Reading an antibody interface on a RelE/StbE family toxin

The antibody covers a patch made of helices, an N-terminal strand and a loop, mixing charged and nonpolar side chains. This surface belongs to a type II toxin-antitoxin mRNA interferase toxin of the RelE/StbE family, from Candidatus Uhrbacteria. None of these antibodies has been made or tested, and every structure and binding effect is computed.

Target sequence: MYVIVPSKRFRRQVKQLRKADSKLLDQLNGAIETLRLGKTLPRQNNDHSLMGSMRKFRECHIAPDWLLIYRKDEKVLLLELTATGTHTKLFD

Starting antibody Fv: VH: QVQLKESGPGLVAPSQSLSITCTVSGFSLTNSFVHWVRQPPGKGLEWLGMMVADGNEFYNSALKSRLSISKDNSKSQVFLKMNSLQTDDTAMYYCASTVILLDELRVYWGQGTSVTVSS VL: DIVMTQSPSSLAMSVGQKVTMNCKSSQSLHKNYLGKYYLAWYQQKPGQSPKLLIYFASTRDSGVPDRFIGSGSGTDFTLTISSVEAEDLADYFCQQYDKVPYTFGGGTKVEIK

Co-folded model of the target and the binder:
């Protein structure tokens, strides 16, 4: 089991998502729980490493244009929740 | 409306296998975790295992060698199989679903199905 | 596995009295990303399926009366019924859902005199 470490950015984004789309929030929370249990996400989440200097981070699709950016530290069993949002909001 | 209903054999002979079906409605198996829990007559609840969203399984460590959980998303069914039954496996068997939300938990229980292991 | 130990195993109370029952885990439970412990309390009335009362140690499920109060942290958790009613006749179980297997406590039977 992993210990969850949310960023300040992630906490704010979840608050906004809760107000805007409760179904998408449920999907996000389901993915986070799967990761906390130490399991890989299903293929439809398209979970993969980011490129370049960000390659220690992973990206998965909670919905077609809604992402979760996270990092696992397997040595100390930490699950760092970095950000969640649309591709535009996260990378522009 | 969320519903779960267990369907099982009722009576099983010792050393035989148990198969129970949990039929769910009112929610998607892809967004919820389905658990199996049993309760011997007059006794407490024992967690048997779960299937998480999208097909990963976890089992009670003491019973793991005898248990198998599977699902059929198209039929909205989750299955429990338990091998090598003995009389102390006599219990009410429940399926239950959970959805973990930001600051809440939703849990729905089936009505249970009674299984008696007797010769 | 995390062993959950409940006490007392049974008690009998008159309507209006305060009921306190305890649940102890064999190791400290973790918290979710909102700082809430992965611990639930269930009520099971005679002949019925369990019903969720409290989740994340202290949050009441929808429709659960204010008299049901969950508290505690780490390894020590408490369910209190501030003024018990006749309808509270039931078995009460705690469950940790921090670490697989998701173990239950042995239960506390509450009887009404």
């Amino acid at each position: 089991m992993y210990v969850i470490v949310p960023s300040k950015r992630f906490r704010r984004q979840v608050k906004q998502l809760r107000k805007a789309d409760s179904k998408l929030l449920d999907q996000l929370n389901g993915a986070i729980e799967t990761l906390r249990l130490g399991k890989t996400l299903p293929r439809q989440n398209n979970d993969h490493s980011l490129m370049g200097s960000m390659r220690k981070f992973r990206e998965c699709h909670i919905a077609p244009d809604w992402l979760l950016i996270y990092r696992k530290d397997e040595k100390v069993l930490l699950l760092e929740l970095t950000a969640t949002g649309t591709h535009t909001k996260l990378f522009d | 409306q969320v519903q779960l209903k267990e369907s099982g054999p009722g009576l099983v002979a010792p050393s035989q296998s148990l198969s129970i079906t949990c039929t769910v409605s009112g929610f998607s198996l892809t967004n919820s975790f389905v658990h199996w829990v049993r309760q011997p007559p007059g006794k407490g609840l024992e967690w048997l295992g779960m299937m998480v969203a999208d097909g990963n399984e976890f089992y009670n460590s003491a019973l793991k060698s005898r248990l198998s959980i599977s699902k059929d998303n198209s039929k909205s069914q989750v299955f429990l199989k338990m091998n090598s039954l003995q009389t102390d496996d006599t219990a009410m068997y429940y399926c239950a679903s959970t959805v973990i939300l930001l600051d809440e938990l939703r849990v729905y229980w089936g009505q249970g199905t009674s299984v008696t292991v007797s010769s | 596995d995390i062993v959950m130990t409940q006490s007392p195993s049974s008690l009998a109370m008159s309507v209006g009295q305060k009921v306190t029952m305890n649940c102890k885990s064999s190791q400290s439970l973790h918290k979710n990303y909102l700082g809430k412990y992965y611990l639930a309390w269930y009520q099971q009335k005679p002949g019925q399926s369990p019903k969720l009362l409290i989740y994340f140690a202290s949050t009441r499920d929808s429709g659960v009366p204010d008299r049901f109060i969950g508290s505690g942290s780490g390894t020590d958790f408490t369910l209190t019924i501030s003024s018990v009613e006749a309808e509270d006749l039931a078995d009460y179980f705690c469950q940790q859902y921090d670490k697989v297997p998701y173990t239950f406590g042995g239960g506390t039977k509450v009887e009404i005199k």

Numbering runs sequentially along each chain. Each design is compared with the parent sequence, meaning the best one so far.

How does design 1, heavy-chain alanine 53 to asparagine, fare against the starting antibody?

Prediction: It fares better. In CDR-H2, Ala53 makes no steady contact, whereas Asn53 hydrogen-bonds to target Thr34 and rests against target Pro42. The longer, polar side chain probably helps by reaching a partner that alanine cannot. Heavy-chain Val52, Val99 and Leu101 also gain contacts, and Asn53 joins the parent sequence.

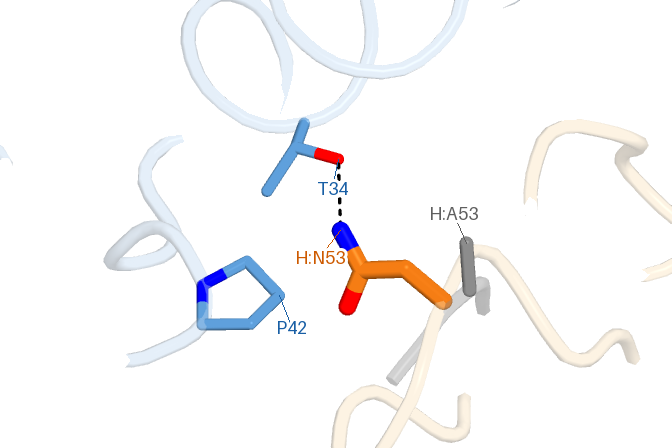
Heavy-chain alanine 53 to asparagine beside target Thr34 and Pro42, with the old side chain gray, the new one orange and target residues blue. Each close-up shows one of several predicted models, with close polar atoms joined by dashes; the text goes by what most predictions agree on, which may be fewer bonds.

Design 2 combines heavy-chain asparagine 31 to serine, heavy-chain isoleucine 100 to valine and light-chain lysine 99 to serine. Does it bind the target better?

Prediction: Yes, modelled binding goes up. In CDR-H1, Ser31 keeps the asparagine's contacts with target Asp26 and Gln27. In CDR-H3, position 100 trades a backbone hydrogen bond to target Asn29 for packing against target Glu33. In CDR-L3, Ser99 only brushes target Met1, where lysine rests more firmly. Smaller side chains may fit more easily, but no single mutation can take the credit. All three are carried forward.

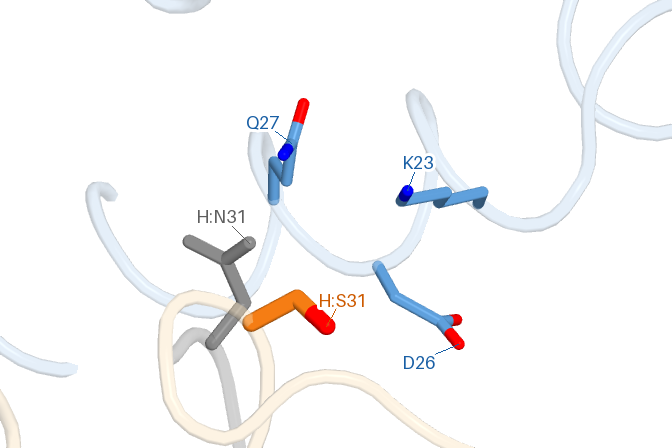
Heavy-chain asparagine 31 to serine near target Lys23, Asp26 and Gln27.

Does design 3, with heavy-chain serine 31 to phenylalanine, heavy-chain valine 100 to asparagine and light-chain tyrosine 33 to valine, improve the fit?

Prediction: No, computed binding is far worse. In the parent sequence, these positions touch target Asp26 and Gln27, Glu33, and Pro6 and Arg11, respectively. The mutant cannot be placed reliably on the target, so its contacts offer no explanation. It is discarded.

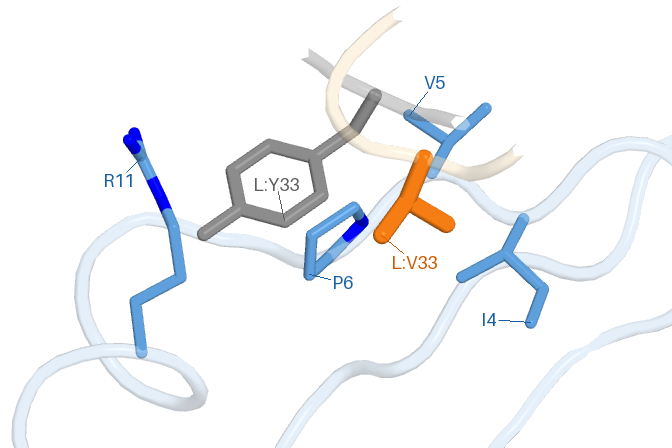
Light-chain tyrosine 33 to valine, laid onto the parent's pose, near target Ile4, Val5, Pro6 and Arg11.

Is binding better or worse in design 4, with heavy-chain phenylalanine 58 to tyrosine, heavy-chain glutamate 104 to tryptophan and light-chain tyrosine 33 to lysine?

Prediction: Far worse, most likely. Tyr58 keeps target Lys39 but loses target Leu37. Trp104 lies against target Arg18 and Leu25, where glutamate only grazes Arg18. In CDR-L1, Lys33 gives up the ring's contacts with target Pro6 and Arg11 and scarcely reaches target Ile4. A positive charge may be unwelcome near that arginine, but the mutations cannot be judged separately. None is kept.

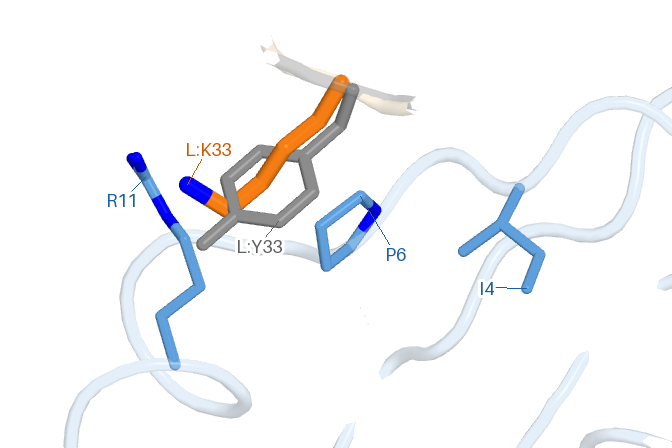
Light-chain tyrosine 33 to lysine near target Ile4, Pro6 and Arg11.

How does design 5, heavy-chain leucine 101 to glycine, compare with the parent sequence?

Prediction: It fares far better. Leu101 presses on target Asn29, while glycine hardly touches it, and heavy-chain Asp103 loses its salt bridge to target Arg18. These losses do not explain the gain. Glycine may relieve crowding or let CDR-H3 bend more favorably, and heavy-chain Glu104 now pairs with Arg18. Gly101 enters the parent sequence.

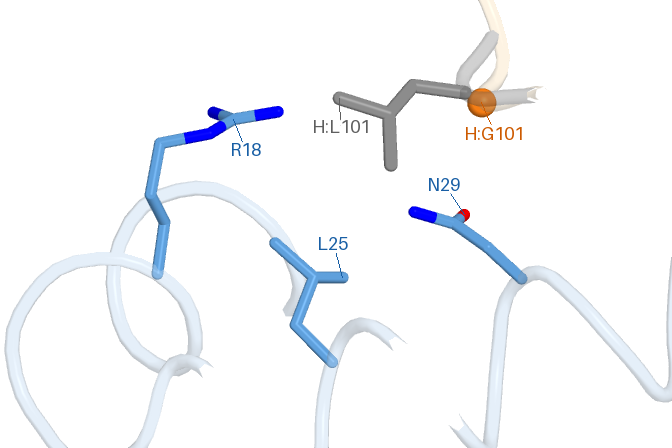
Heavy-chain leucine 101 to glycine near target Arg18, Leu25 and Asn29.

Does light-chain tyrosine 38 to glutamine make design 6 bind better?

Prediction: No, it is expected to bind far worse. Tyr38 in CDR-L1 lies against target Arg36, which glutamine only skims, and the bridge from heavy-chain Glu104 to target Arg18 disappears. An aromatic ring probably gives arginine a broad face to rest on that a flexible amide cannot. Tyrosine stays.

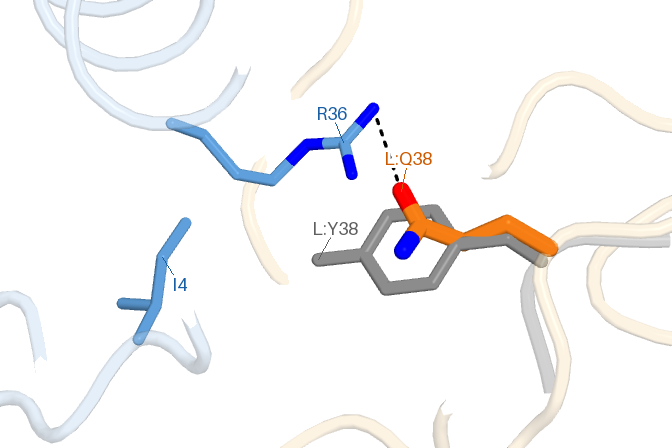
Light-chain tyrosine 38 to glutamine near target Ile4 and Arg36.

Design 7 brings heavy-chain glycine 101 to proline, light-chain tyrosine 97 to arginine and light-chain aspartate 98 to glutamate. Does complementarity improve?

Prediction: No, modelled binding worsens sharply. Pro101 lightly touches target Arg18 as well as Asn29. Both CDR-L3 positions keep their backbone hydrogen bonds to target Arg36, Glu98 reaches target Met1, and the CDR-H2 contacts rearrange. Proline may stiffen CDR-H3, or Arg97 may repel Arg36, but neither effect is isolated. The parent sequence stands.

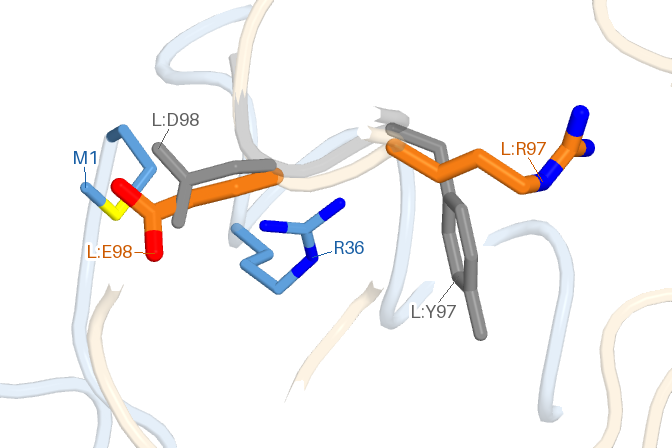
Light-chain aspartate 98 to glutamate and tyrosine 97 to arginine near target Met1 and Arg36.

Does binding get better or worse in design 8, light-chain histidine 30 to arginine?

Prediction: Most likely neither. His30 in CDR-L1 rests on target Met1. Arginine adds a hydrogen bond to that residue's backbone and reaches target Val3, but a bond at a chain end may be too exposed to matter. Histidine stays.

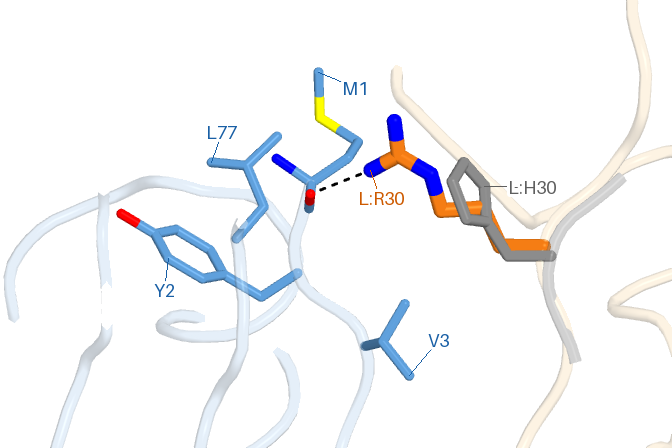
Light-chain histidine 30 to arginine near target Met1, Tyr2, Val3 and Leu77.

How does design 9, heavy-chain serine 32 to tyrosine, fare?

Prediction: About equally. Ser32 in CDR-H1 has no steady partner, while tyrosine touches and hydrogen-bonds to target Asp26. Neighboring Ser31 loses target Gln27, and the new bond may merely replace one to water. The mutation is not kept.

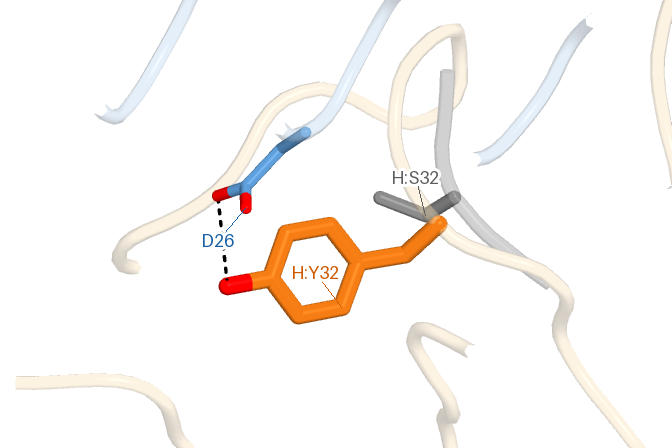
Heavy-chain serine 32 to tyrosine beside target Asp26.

Does heavy-chain asparagine 56 to aspartate help design 10 bind?

Prediction: No, computed binding stays about the same. Asn56 in CDR-H2 lies against target Lys39 and hydrogen-bonds to the backbone of target Thr40. Aspartate loses that bond and only grazes the lysine, forming no salt bridge despite the opposite charges. Asparagine remains.

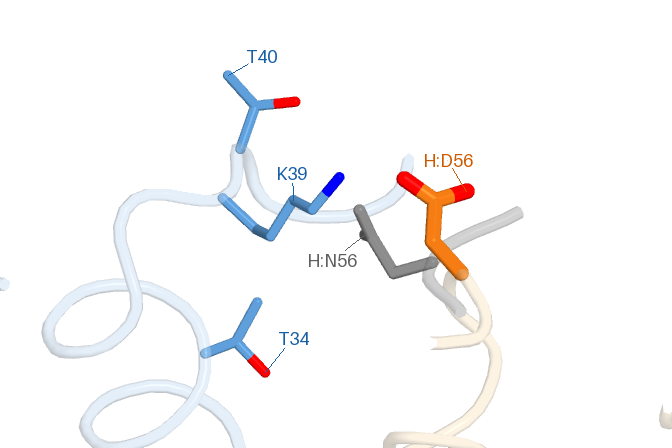
Heavy-chain asparagine 56 to aspartate near target Thr34, Lys39 and Thr40.

Does design 11, heavy-chain valine 52 to histidine, improve the fit?

Prediction: No, modelled binding is essentially unchanged. Val52 in CDR-H2 brushes target Thr34, whereas histidine settles on target Gly30 and heavy-chain Asn53 loses target Pro42. The gain and loss may cancel. Valine is retained.

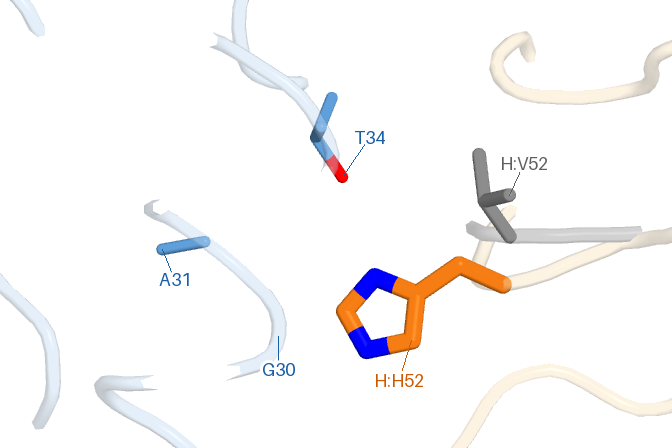
Heavy-chain valine 52 to histidine near target Gly30, Ala31 and Thr34.

Is binding better or worse in design 12, light-chain leucine 34 to lysine?

Prediction: Probably neither. This CDR-L1 position makes no steady target contact with either side chain, so the added charge seems to have nothing to act on. Leucine stays.

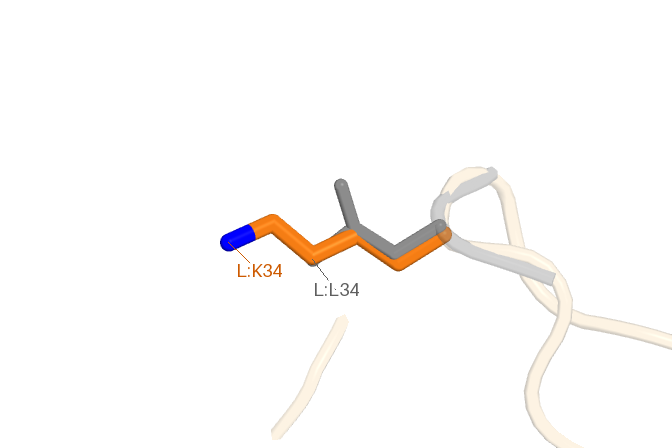
Light-chain leucine 34 to lysine, with no target residue close enough to draw.

How does design 13, light-chain serine 99 to tyrosine, compare?

Prediction: It fares about equally. Both residues touch target Met1, which light-chain Val100 now also reaches, and light-chain Asp98 gains a salt bridge to target Arg36. The contacts do not explain why these additions bring no benefit. Serine is kept.

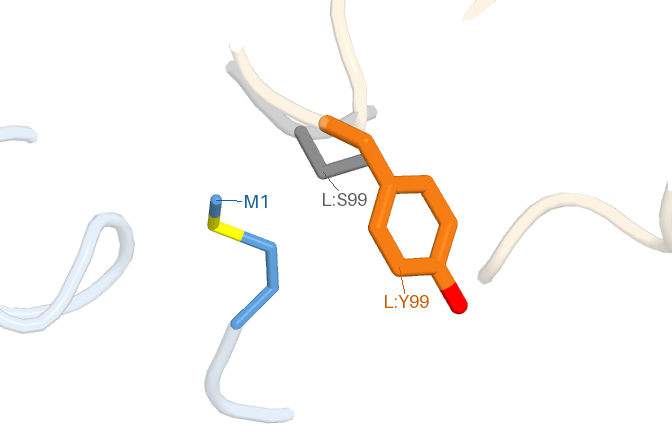
Light-chain serine 99 to tyrosine beside target Met1.

Does light-chain tyrosine 38 to phenylalanine make design 14 bind better?

Prediction: No, expected binding holds about level. Phenylalanine lies against target Arg36 as tyrosine does. Together with the glutamine in design 6, this suggests that the ring matters and the hydroxyl is dispensable. The parent sequence keeps tyrosine.

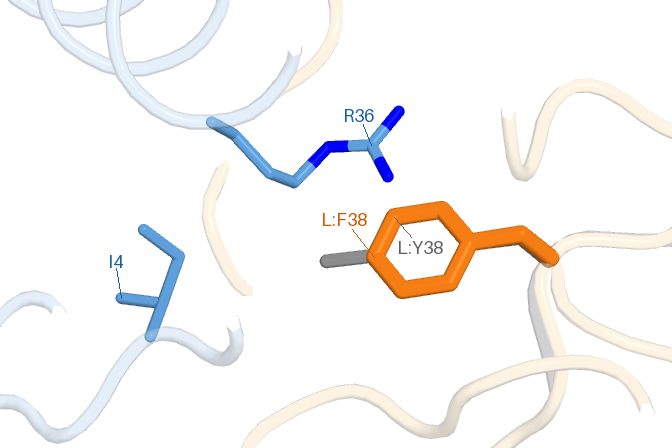
Light-chain tyrosine 38 to phenylalanine near target Ile4 and Arg36.

Does design 15, heavy-chain phenylalanine 58 to leucine, improve complementarity?

Prediction: No, computed binding hardly moves. In CDR-H2, leucine keeps the contact with target Lys39 but loses target Leu37. A smaller nonpolar side chain seems sufficient, so losing Leu37 is unlikely by itself to explain design 4. Phenylalanine remains.

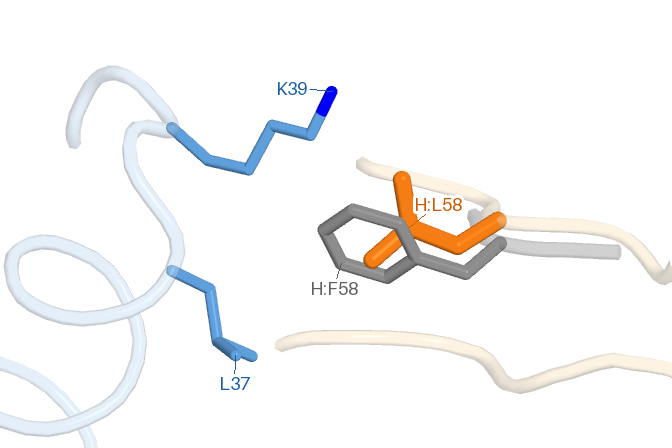
Heavy-chain phenylalanine 58 to leucine near target Leu37 and Lys39.

Does binding get better or worse in design 16, heavy-chain asparagine 56 to glycine?

Prediction: Most likely neither. Glycine gives up the contacts with target Lys39 and Thr40, while heavy-chain Glu57 gains a backbone hydrogen bond to Lys39. As in design 10, the asparagine appears replaceable, though it stays in the parent sequence.

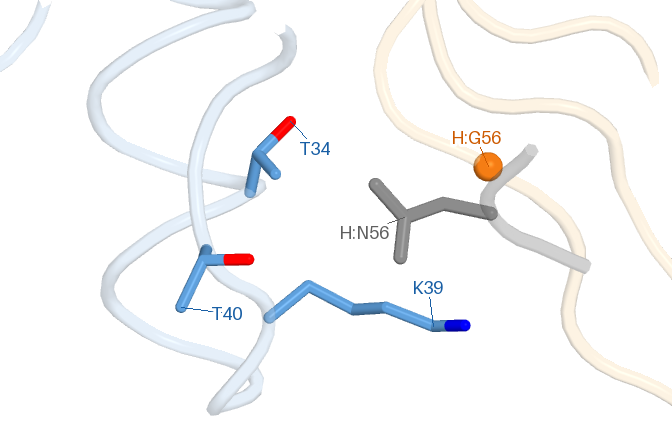
Heavy-chain asparagine 56 to glycine near target Thr34, Lys39 and Thr40.

How does design 17 fare, with heavy-chain phenylalanine 33 to serine, heavy-chain leucine 102 to phenylalanine and light-chain tyrosine 33 to serine?

Prediction: About equally. Heavy-chain Ser33 loses the ring's contacts with target Gly30 and Glu33. Phe102 keeps target Pro6 and Phe10, trading Ile4 for Arg11 and Val14. Light-chain Ser33 leaves target Pro6 and Arg11, touches Val5 and forms a backbone-to-backbone hydrogen bond with Ile4. The new phenylalanine may take over the tyrosine's role, so that tyrosine is not indispensable in every setting. These mutations are not adopted.

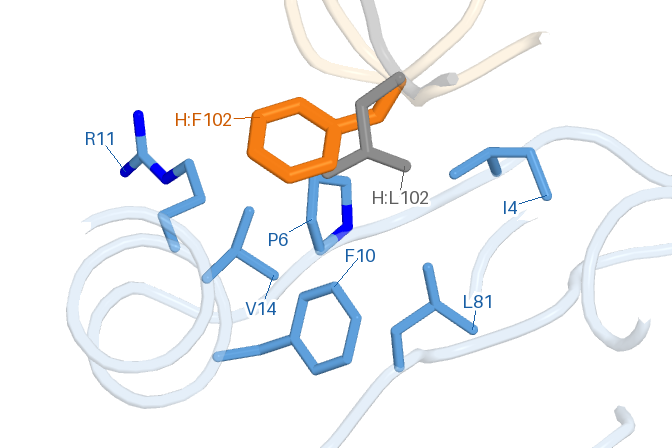
Heavy-chain leucine 102 to phenylalanine among target Ile4, Pro6, Phe10, Arg11, Val14 and Leu81.

The best overall is design 5, predicted to bind far better than the starting antibody, with a confidently modelled interface. It carries heavy-chain Ser31, Asn53, Val100 and Gly101, and light-chain Ser99.

Final sequence: VH: QVQLKESGPGLVAPSQSLSITCTVSGFSLTSSFVHWVRQPPGKGLEWLGMMVNDGNEFYNSALKSRLSISKDNSKSQVFLKMNSLQTDDTAMYYCASTVVGLDELRVYWGQGTSVTVSS VL: DIVMTQSPSSLAMSVGQKVTMNCKSSQSLHKNYLGKYYLAWYQQKPGQSPKLLIYFASTRDSGVPDRFIGSGSGTDFTLTISSVEAEDLADYFCQQYDSVPYTFGGGTKVEIK

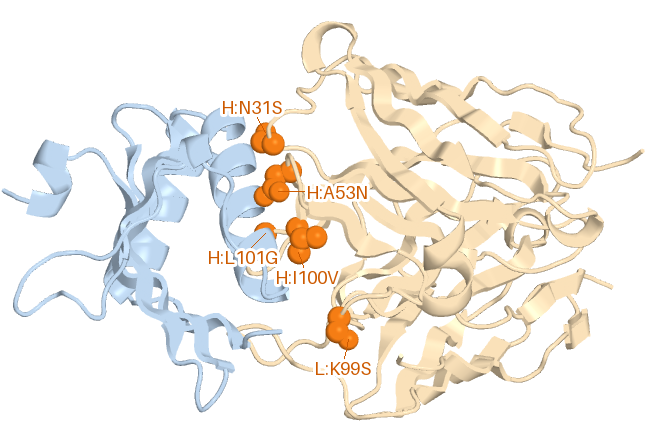
The whole final complex, with the target pale blue, the antibody pale orange and side chains that differ from the start as orange spheres.

The predictions favor an aromatic ring at light-chain 38 against target Arg36, glycine at heavy-chain 101 near target Asn29, and asparagine at heavy-chain 53 near target Thr34 and Pro42. The smaller residues at heavy-chain 31 and 100 and light-chain 99 are favored as a group. In the best model, heavy-chain Leu102 and light-chain Tyr33 cover the patch around target Pro6, heavy-chain Glu104 and Arg106 pair with target Arg18 and Asp26, and the backbone of light-chain 97 and 98 holds target Arg36.

The predictions disfavor glutamine at light-chain 38 and leucine at heavy-chain 101. Proline at heavy-chain 101 and valine or lysine at light-chain 33 are suspect, though seen only in combinations. Heavy-chain 32, 52, 56 and 58 and light-chain 30, 34 and 99 tolerate the single mutations tried in the best design, and extra contacts there bring no predicted gain.